Q: A phenylalanine sits on a helix of our target, with leucines nearby and a loop-rich tail following. The target is the sporulation initiation factor Spo0A C-terminal domain-containing protein from Neglectibacter timonensis: MTNSTGTAGGLLDRVAKHRTRIGYGYLETAVELVIRKGVFPAKGLMKLYGEIAEREKKSARTVSRDIARAVEDLWECGDVKLLQKLLDRQMISGTSPGETIFLLANYLSGGKIRLK

The starting design is a 69-residue minibinder: QNYEGWTEEELRRERRFGIYAYAARSQLDAGNIEDAIETLAYILARGLVKSPYAKRKIAEFKRKLAKAL

Predicted starting complex, target first:
């Protein structure tokens, strides 16, 4: 049986308390896109959000806001101890949406995400 | 690590350092040496190595990278 923590959806299922909020769907898609591309757009985050927005028939600002709310929920209400263990990370306060997307994509890909 | 008295900017820089240092370490551990070098270059170019902790971690990483080459 495939380990559910090996996919973005499965990992979020384990760690997010309010998993059904729409921003988690966008976050899941963002992580999947980064994994597929193999590259995290350190300065092109809004371009990534624009790709999601086009697929979802929303504005990039709406996607960005919903992702930010999900990321805030994840680190404030989620299973932070499990996240810290999986990500080998000590500091979690104020972790941004972009940082979160990169961390999750890097973890799920086994360290294969390039920063460009 | 004690963050008492740090400004918001210093905290943000340290968080960014931690994330990219983790990425570089992950890449090196996975055998992706070229990617690890690129991530190290990014860390340095963005001025993320300011705290004594960050300086120690980068020195450790550079030694580990050198052994992998």
């Amino acid at each position: 049986m495939t380990n559910s923590t090996g996919t973005a959806g499965g990992l979020l299922d384990r760690v997010a308390k309010h998993r059904t909020r729409i921003g988690y769907g966008y976050l899941e898609t963002a992580v999947e896109l980064v994994i597929r591309k193999g590259v995290f757009p350190a300065k092109g985050l809004m371009k990534l959000y624009g790709e999601i927005a086009e697929r979802e028939k929303k504005s990039a600002r709406t996607v960005s806001r919903d992702i930010a709310r999900a990321v805030e929920d994840l680190w404030e209400c989620g299973d932070v101890k499990l996240l810290q263990k999986l990500l080998d990370r000590q500091m979690i306060s104020g972790t941004s949406p972009g940082e979160t997307i990169f961390l999750l994509a890097n973890y799920l890909s086994g360290g294969k995400i390039r920063l460009k | 690590q004690n963050y008492e008295g740090w400004t918001e900017e210093e905290l943000r820089r340290e968080r960014r350092f931690g994330i990219y240092a983790y990425a570089a370490r992950s890449q090196l551990d996975a055998g992706n040496i070229e990617d690890a070098i690129e991530t190290l270059a990014y860390i340095l170019a963005r001025g993320l190595v300011k705290s004594p902790y960050a300086k120690r971690k980068i020195a450790e990483f550079k030694r580990k990278l050198a052994k992998a080459l």

How do they meet?

A: All structures and binding outcomes here are computed, not measured. That phenylalanine, target F102, meets I19, Y20 and A23 on the binder's first helix. The binder's second helix reaches R114 and L115 in the target's tail.

Q: Binder A21 has no steady contact, and Q27 hydrogen-bonds to the backbone of target I113. Say we introduce A21Y/Q27E. Gain, loss, or no real change in binding?

A: A predicted loss, with no reliable placement of the binder. Glutamate cannot donate a hydrogen bond as glutamine can, but the bulky tyrosine could also be responsible.

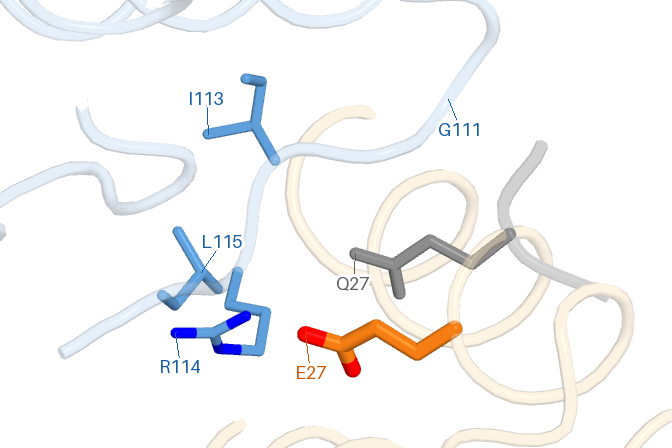
Q27E beside target G111, I113, R114 and L115, with the old side chain gray, the new one orange and target residues blue. These views use one predicted model apiece and draw its polar contacts as dashes; the discussion ignores those that don't recur across predictions.

Q: Binder A23 rests on target F102, and E38 forms a salt bridge with target R114. Is the interaction likely to be reinforced by A23L/E38D?

A: No, likely undermined. The variant has no dependable pose. Leucine may fit poorly, or the shorter aspartate may misplace its charge.

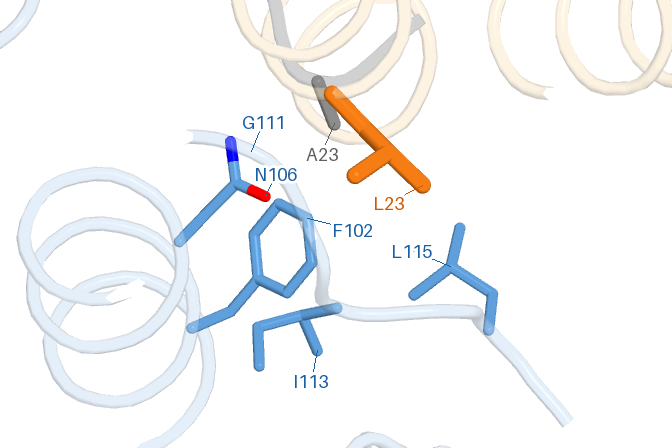
A23L near target F102, N106 and L115.

Q: I33, in the binder's second helix, has no lasting target contact. Is I33V tolerated without loss of affinity?

A: Yes, with predicted affinity about unchanged. Valine also stays off the target, so the missing methyl group probably matters little. The starting design remains the parent sequence, our basis for comparison.

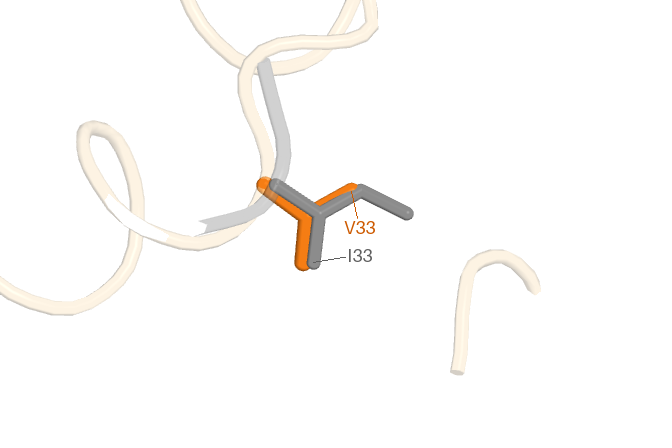
I33V, with no target residue close enough to draw.

Q: Binder A23 touches target F102, and D35 pairs with target R114. I'm worried A23I/D35N might wreck binding. Should I be?

A: No, it is predicted to enhance it, and this becomes the parent sequence. I23 reaches target F102, L103 and N106, while N35 only grazes the tail. Binder R15 gains a salt bridge to target E99 but loses its hold on target M91 and the S93 backbone. Isoleucine plausibly fills space that alanine left empty, though neither mutation is isolated.

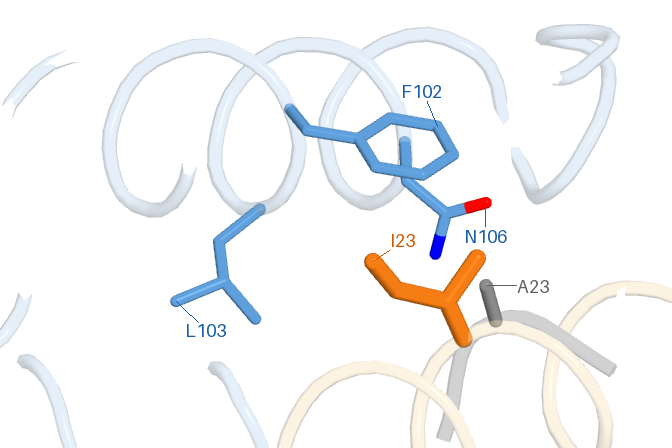
A23I with target F102, L103 and N106.

Q: Binder Q27 lies against target G111 and bonds to the I113 backbone. What consequence does Q27Y have?

A: Predicted binding becomes much weaker, and no convincing pose emerges. A rigid ring probably cannot fit where the slim amide meets the target backbone.

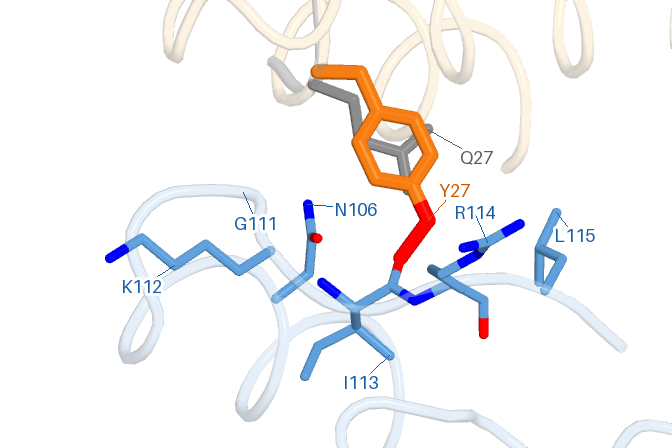
Q27Y near target N106, G111 and I113.

Q: Binder I19 contacts target E99 and L103, and S26 hydrogen-bonds to target N106. Your verdict on I19V/S26T: tighter, looser, or the same?

A: Tighter, by prediction, so both are carried forward. V19 and T26 keep those same partners, while binder R15 regains its bond to the target S93 backbone and leaves E99 and I92. These contacts do not clearly explain the gain.

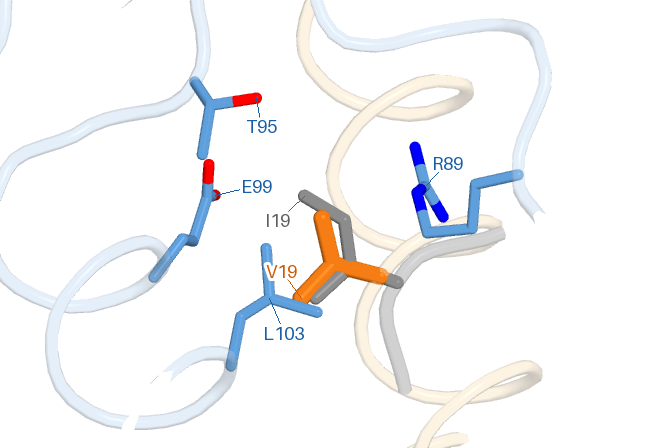
I19V among target R89, T95, E99 and L103.

Q: N32, in a binder loop, hydrogen-bonds to the backbone of target G111. Say we introduce N32H. Gain, loss, or no real change?

A: A predicted gain, giving a new parent sequence. Histidine trades that bond for contact with target G111 and K112, and binder R15 returns to target I92. A flat ring may cover this part of the tail better than a small amide.

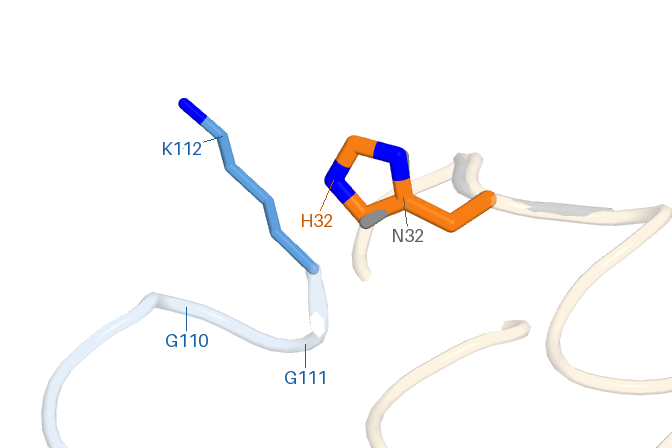
N32H beside target G110, G111 and K112.

Q: Binder Q27 still meets target G111 and I113, and E38 pairs with target R114. Is Q27K/E38D likely to reinforce the interaction?

A: No, likely undermined badly, with no trustworthy pose. Lysine would bring positive charge near target K112 and R114, which may be unfavorable. However, E38D appeared in an earlier losing variant too, so the cause stays open.

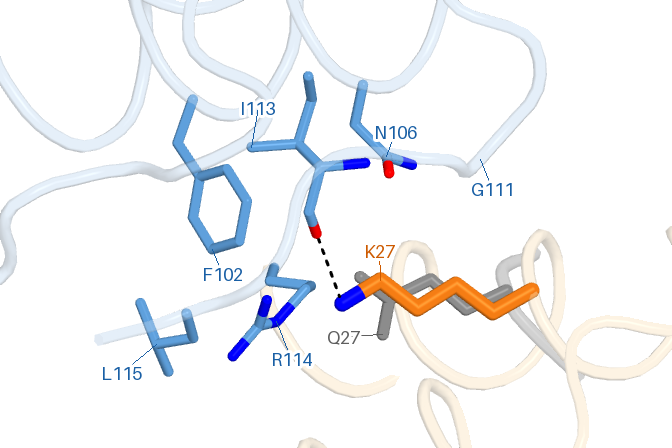
Q27K near target N106, G111, I113 and R114.

Q: Binder H32 covers target G111 and K112. Is H32D tolerated without loss of affinity?

A: No, predicted affinity falls sharply. Aspartate makes no steady contact, despite the nearby lysine, and binder Y22 loses its links to target L87 and R89. This spot seems to reward surface coverage over opposite charge.

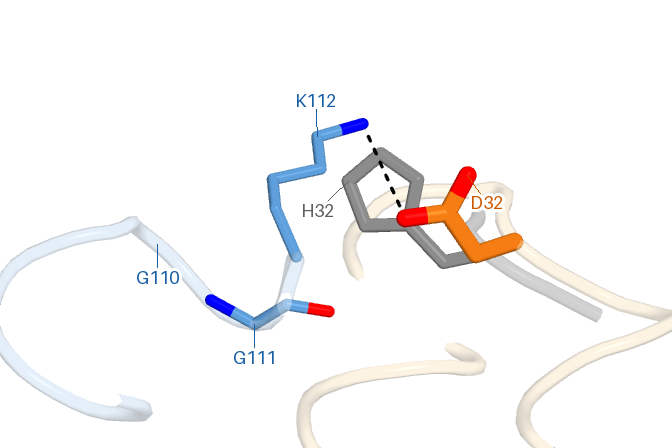
H32D beside target G110, G111 and K112.

Q: Binder Y22 nestles against target L87, R89 and L103 and hydrogen-bonds to the L87 backbone. Should I worry about Y22E?

A: Yes, binding is predicted to worsen greatly. Glutamate lands by target D88, a like charge, and binder T26 and Y42 lose their contacts with target N106 and A42, respectively. Repulsion probably compounds the loss of the ring.

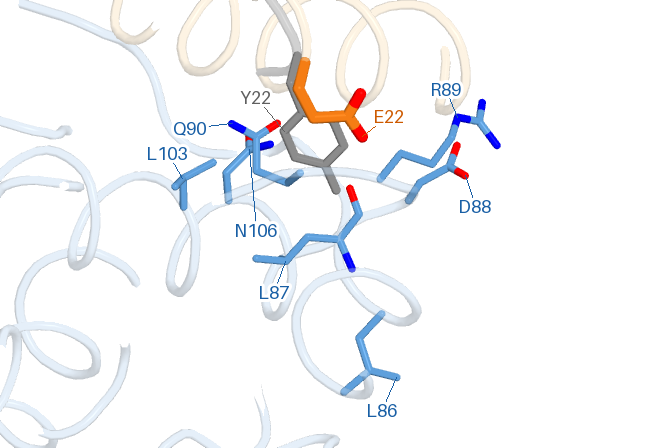
Y22E near target L87, D88, R89 and L103.

Q: Binder Y3 has no steady partner now, while binder Y42 contacts target A42 and L115. What does Y3W/Y42M do to binding?

A: It becomes much weaker in the prediction. W3 reaches target M91, but M42 keeps only L115, and binder Y20 also slips off L115. Losing the broad tyrosine ring may loosen this edge, although tryptophan could contribute.

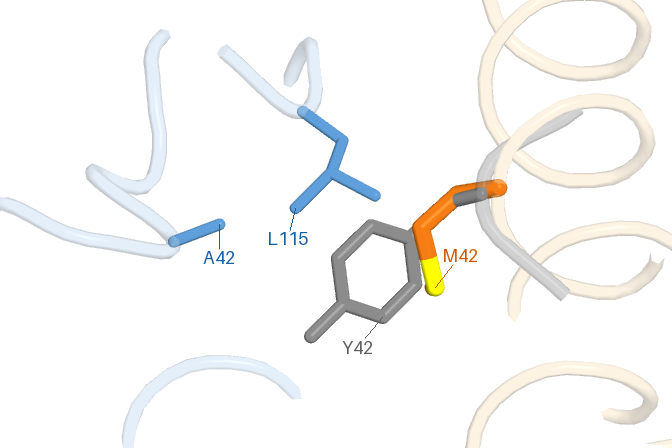
Y42M with target A42 and L115.

Q: Binder G18 makes a backbone hydrogen bond to target R89, and Y42 spans target A42 and L115. Your verdict on G18Q/Y42T?

A: Much looser, as modelled. Q18 merely brushes target M91, and T42 touches L115 alone, though binder V19 picks up target T95. Both replacements of Y42 lose target A42, which suggests the ring's reach matters, but each comes with another mutation.

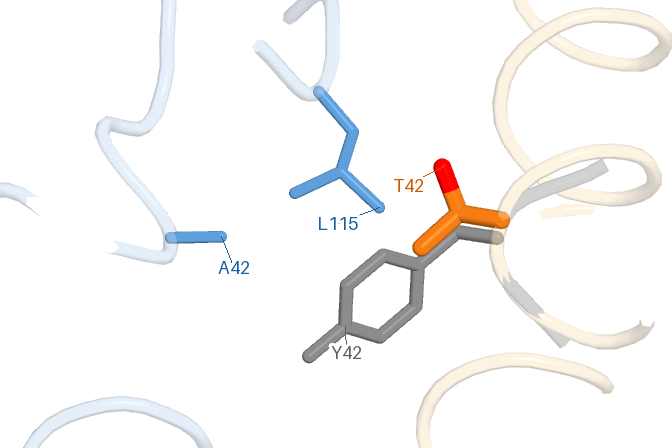
Y42T with target A42 and L115.

Q: Binder G18 has that same bond to target R89, and T39 only skims target L115. Say we introduce G18N/T39V. Gain, loss, or no real change?

A: A predicted gain, and the parent sequence takes both. V39 settles against target F102 and L115, while N18 lightly touches M91 and I92. Binder Y20 leaves L115 and hydrogen-bonds to target E99, and V19 shifts from E99 to T95. Swapping threonine's hydroxyl for a methyl plausibly suits the hydrophobic patch, though N18 may share the credit.

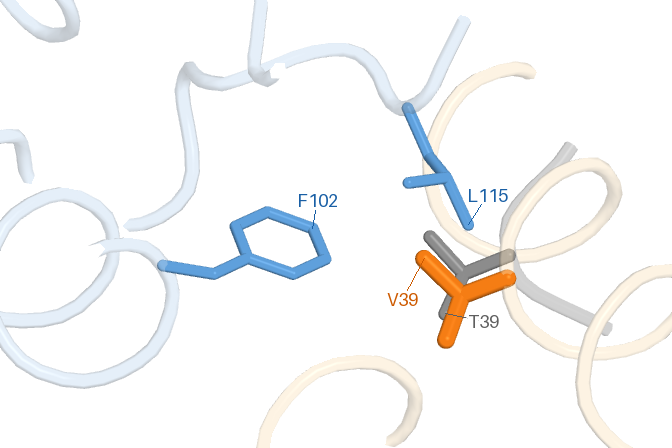
T39V with target F102 and L115.

Q: Binder Q27 now bonds to target N106 and the I113 backbone and touches G111. Binder E38 bonds to target R114 and the L115 backbone. Is Q27N/E38A likely to reinforce the interaction?

A: No, likely left as is, so the parent sequence stays. N27 keeps target N106 and G111 but not I113, and A38 hardly reaches L115. A shorter amide apparently serves, and the salt bridge looks dispensable, although shifts elsewhere may compensate, including a new bond from binder H32 to the target G111 backbone.

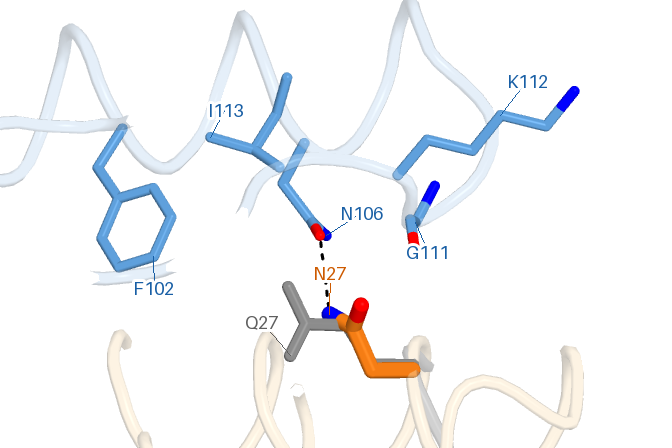
Q27N near target N106, G111 and I113.

Q: Binder V19 sits against target T95 and L103, and Y53, in the third helix, grazes target R89 and M91. Is V19Q/Y53F tolerated?

A: No, much of the predicted affinity is lost, and the pose is uncertain. A longer, polar glutamine may suit this spot less than valine or isoleucine, but losing the tyrosine hydroxyl cannot be ruled out.

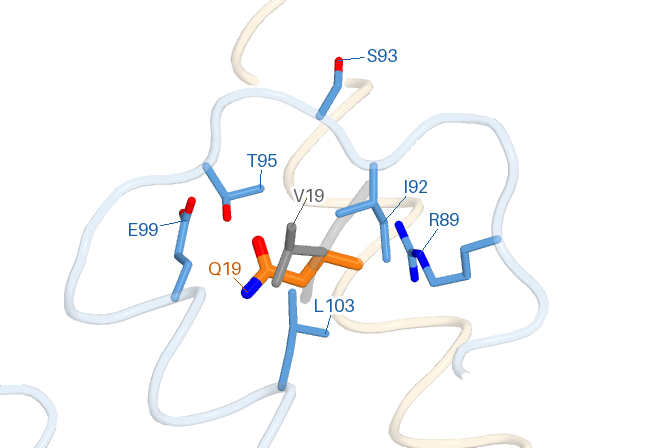
V19Q among target I92, T95, E99 and L103.

Q: Binder H32 lies along target G111 and K112. I'm worried about H32F. Should I be?

A: No, it seems to leave predicted binding alone, and histidine stays. Phenylalanine covers the same residues, suggesting that the ring matters more than histidine's nitrogens.

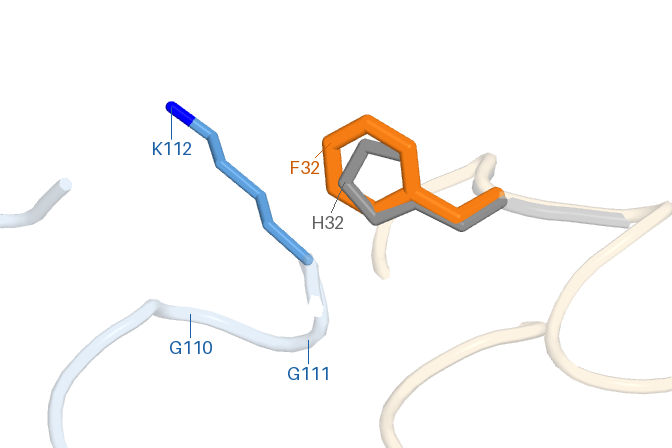
H32F beside target G110, G111 and K112.

Q: Binder Y3 is in faint contact with target M91, and E38 holds target R114 and the L115 backbone. What consequence does Y3F/E38S have?

A: Essentially none is predicted, and neither mutation is kept. F3 has no steady partner, and S38 just brushes target R114 and L115. The salt bridge again seems optional, so its loss alone would not readily explain the variants containing E38D.

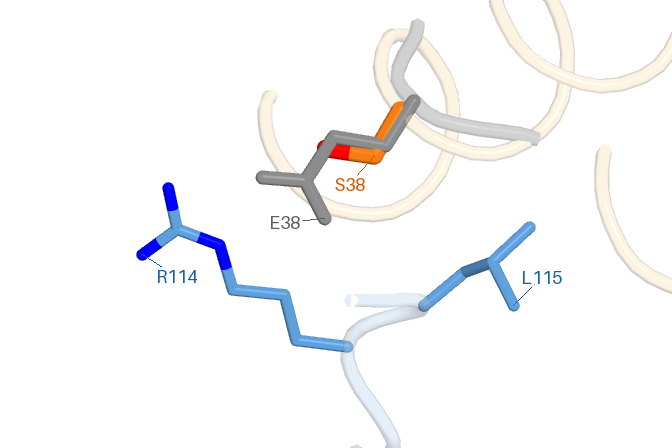
E38S with target R114 and L115.

Q: Binder Y22 contacts target L87, R89, I92 and L103 and bonds to the L87 backbone. Your verdict on Y22M?

A: Far looser in the prediction, with no credible pose. Methionine is hydrophobic and uncharged, so charge repulsion is not the only way to lose here. Tyrosine's ring, its hydroxyl or both are probably needed.

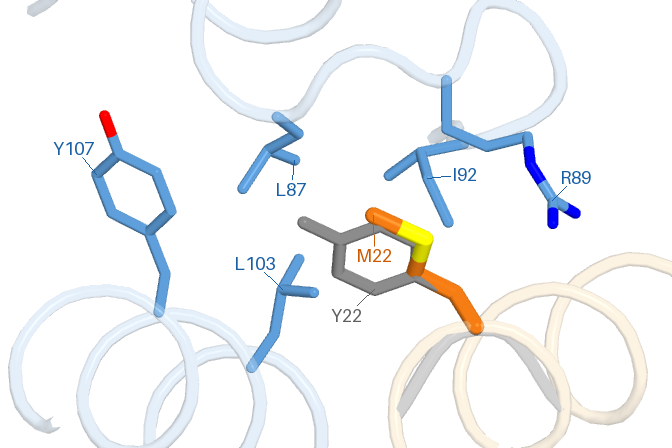
Y22M laid onto the earlier design's pose, near target L87, R89, I92 and L103.

Q: Which design comes out best overall?

A: The one carrying G18N/I19V/A23I/S26T/N32H/D35N/T39V. Its interface is confidently modelled, and its predicted binding is far better than the starting design's. Its sequence is: QNYEGWTEEELRRERRFNVYAYIARTQLDAGHIENAIEVLAYILARGLVKSPYAKRKIAEFKRKLAKAL

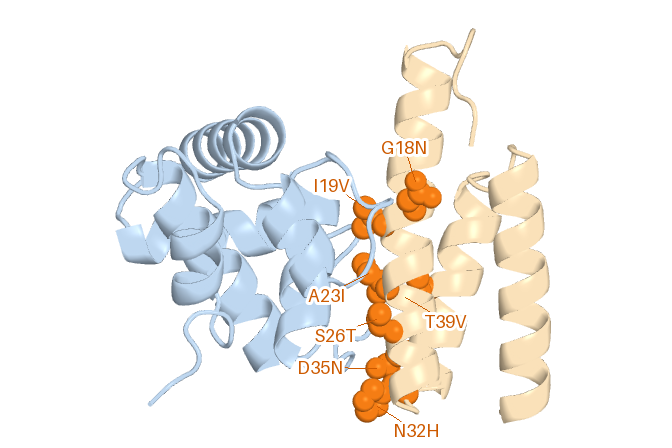
The final complex, with the target pale blue, the binder pale orange and side chains that differ from the start as orange spheres.

Q: What does this target want from a binder?

A: The predictions favor compact, branched hydrophobic residues over target F102, L103 and L115: binder V19, I23 and V39, though each arrived with another mutation. They favor tyrosine at binder position 22, reaching the target L87 backbone, and a ring at 32 against target G111 and K112. Tyrosine also looks preferable at binder position 42.

Around that core, the modelled design uses binder T26 and an amide at 27 to bond with target N106, N35 to meet the tail, and R16 and Y20 to engage target E99. Binder positions 3 and 33 accept conservative changes, and 38 accepts alanine or serine.

The clearest things to avoid in the binder are glutamate or methionine at 22, tyrosine at 27 and aspartate at 32. Charge at 27, aspartate at 38, leucine at 23 and glutamine at 19 are also suspect, but their predicted losses come only from paired mutations.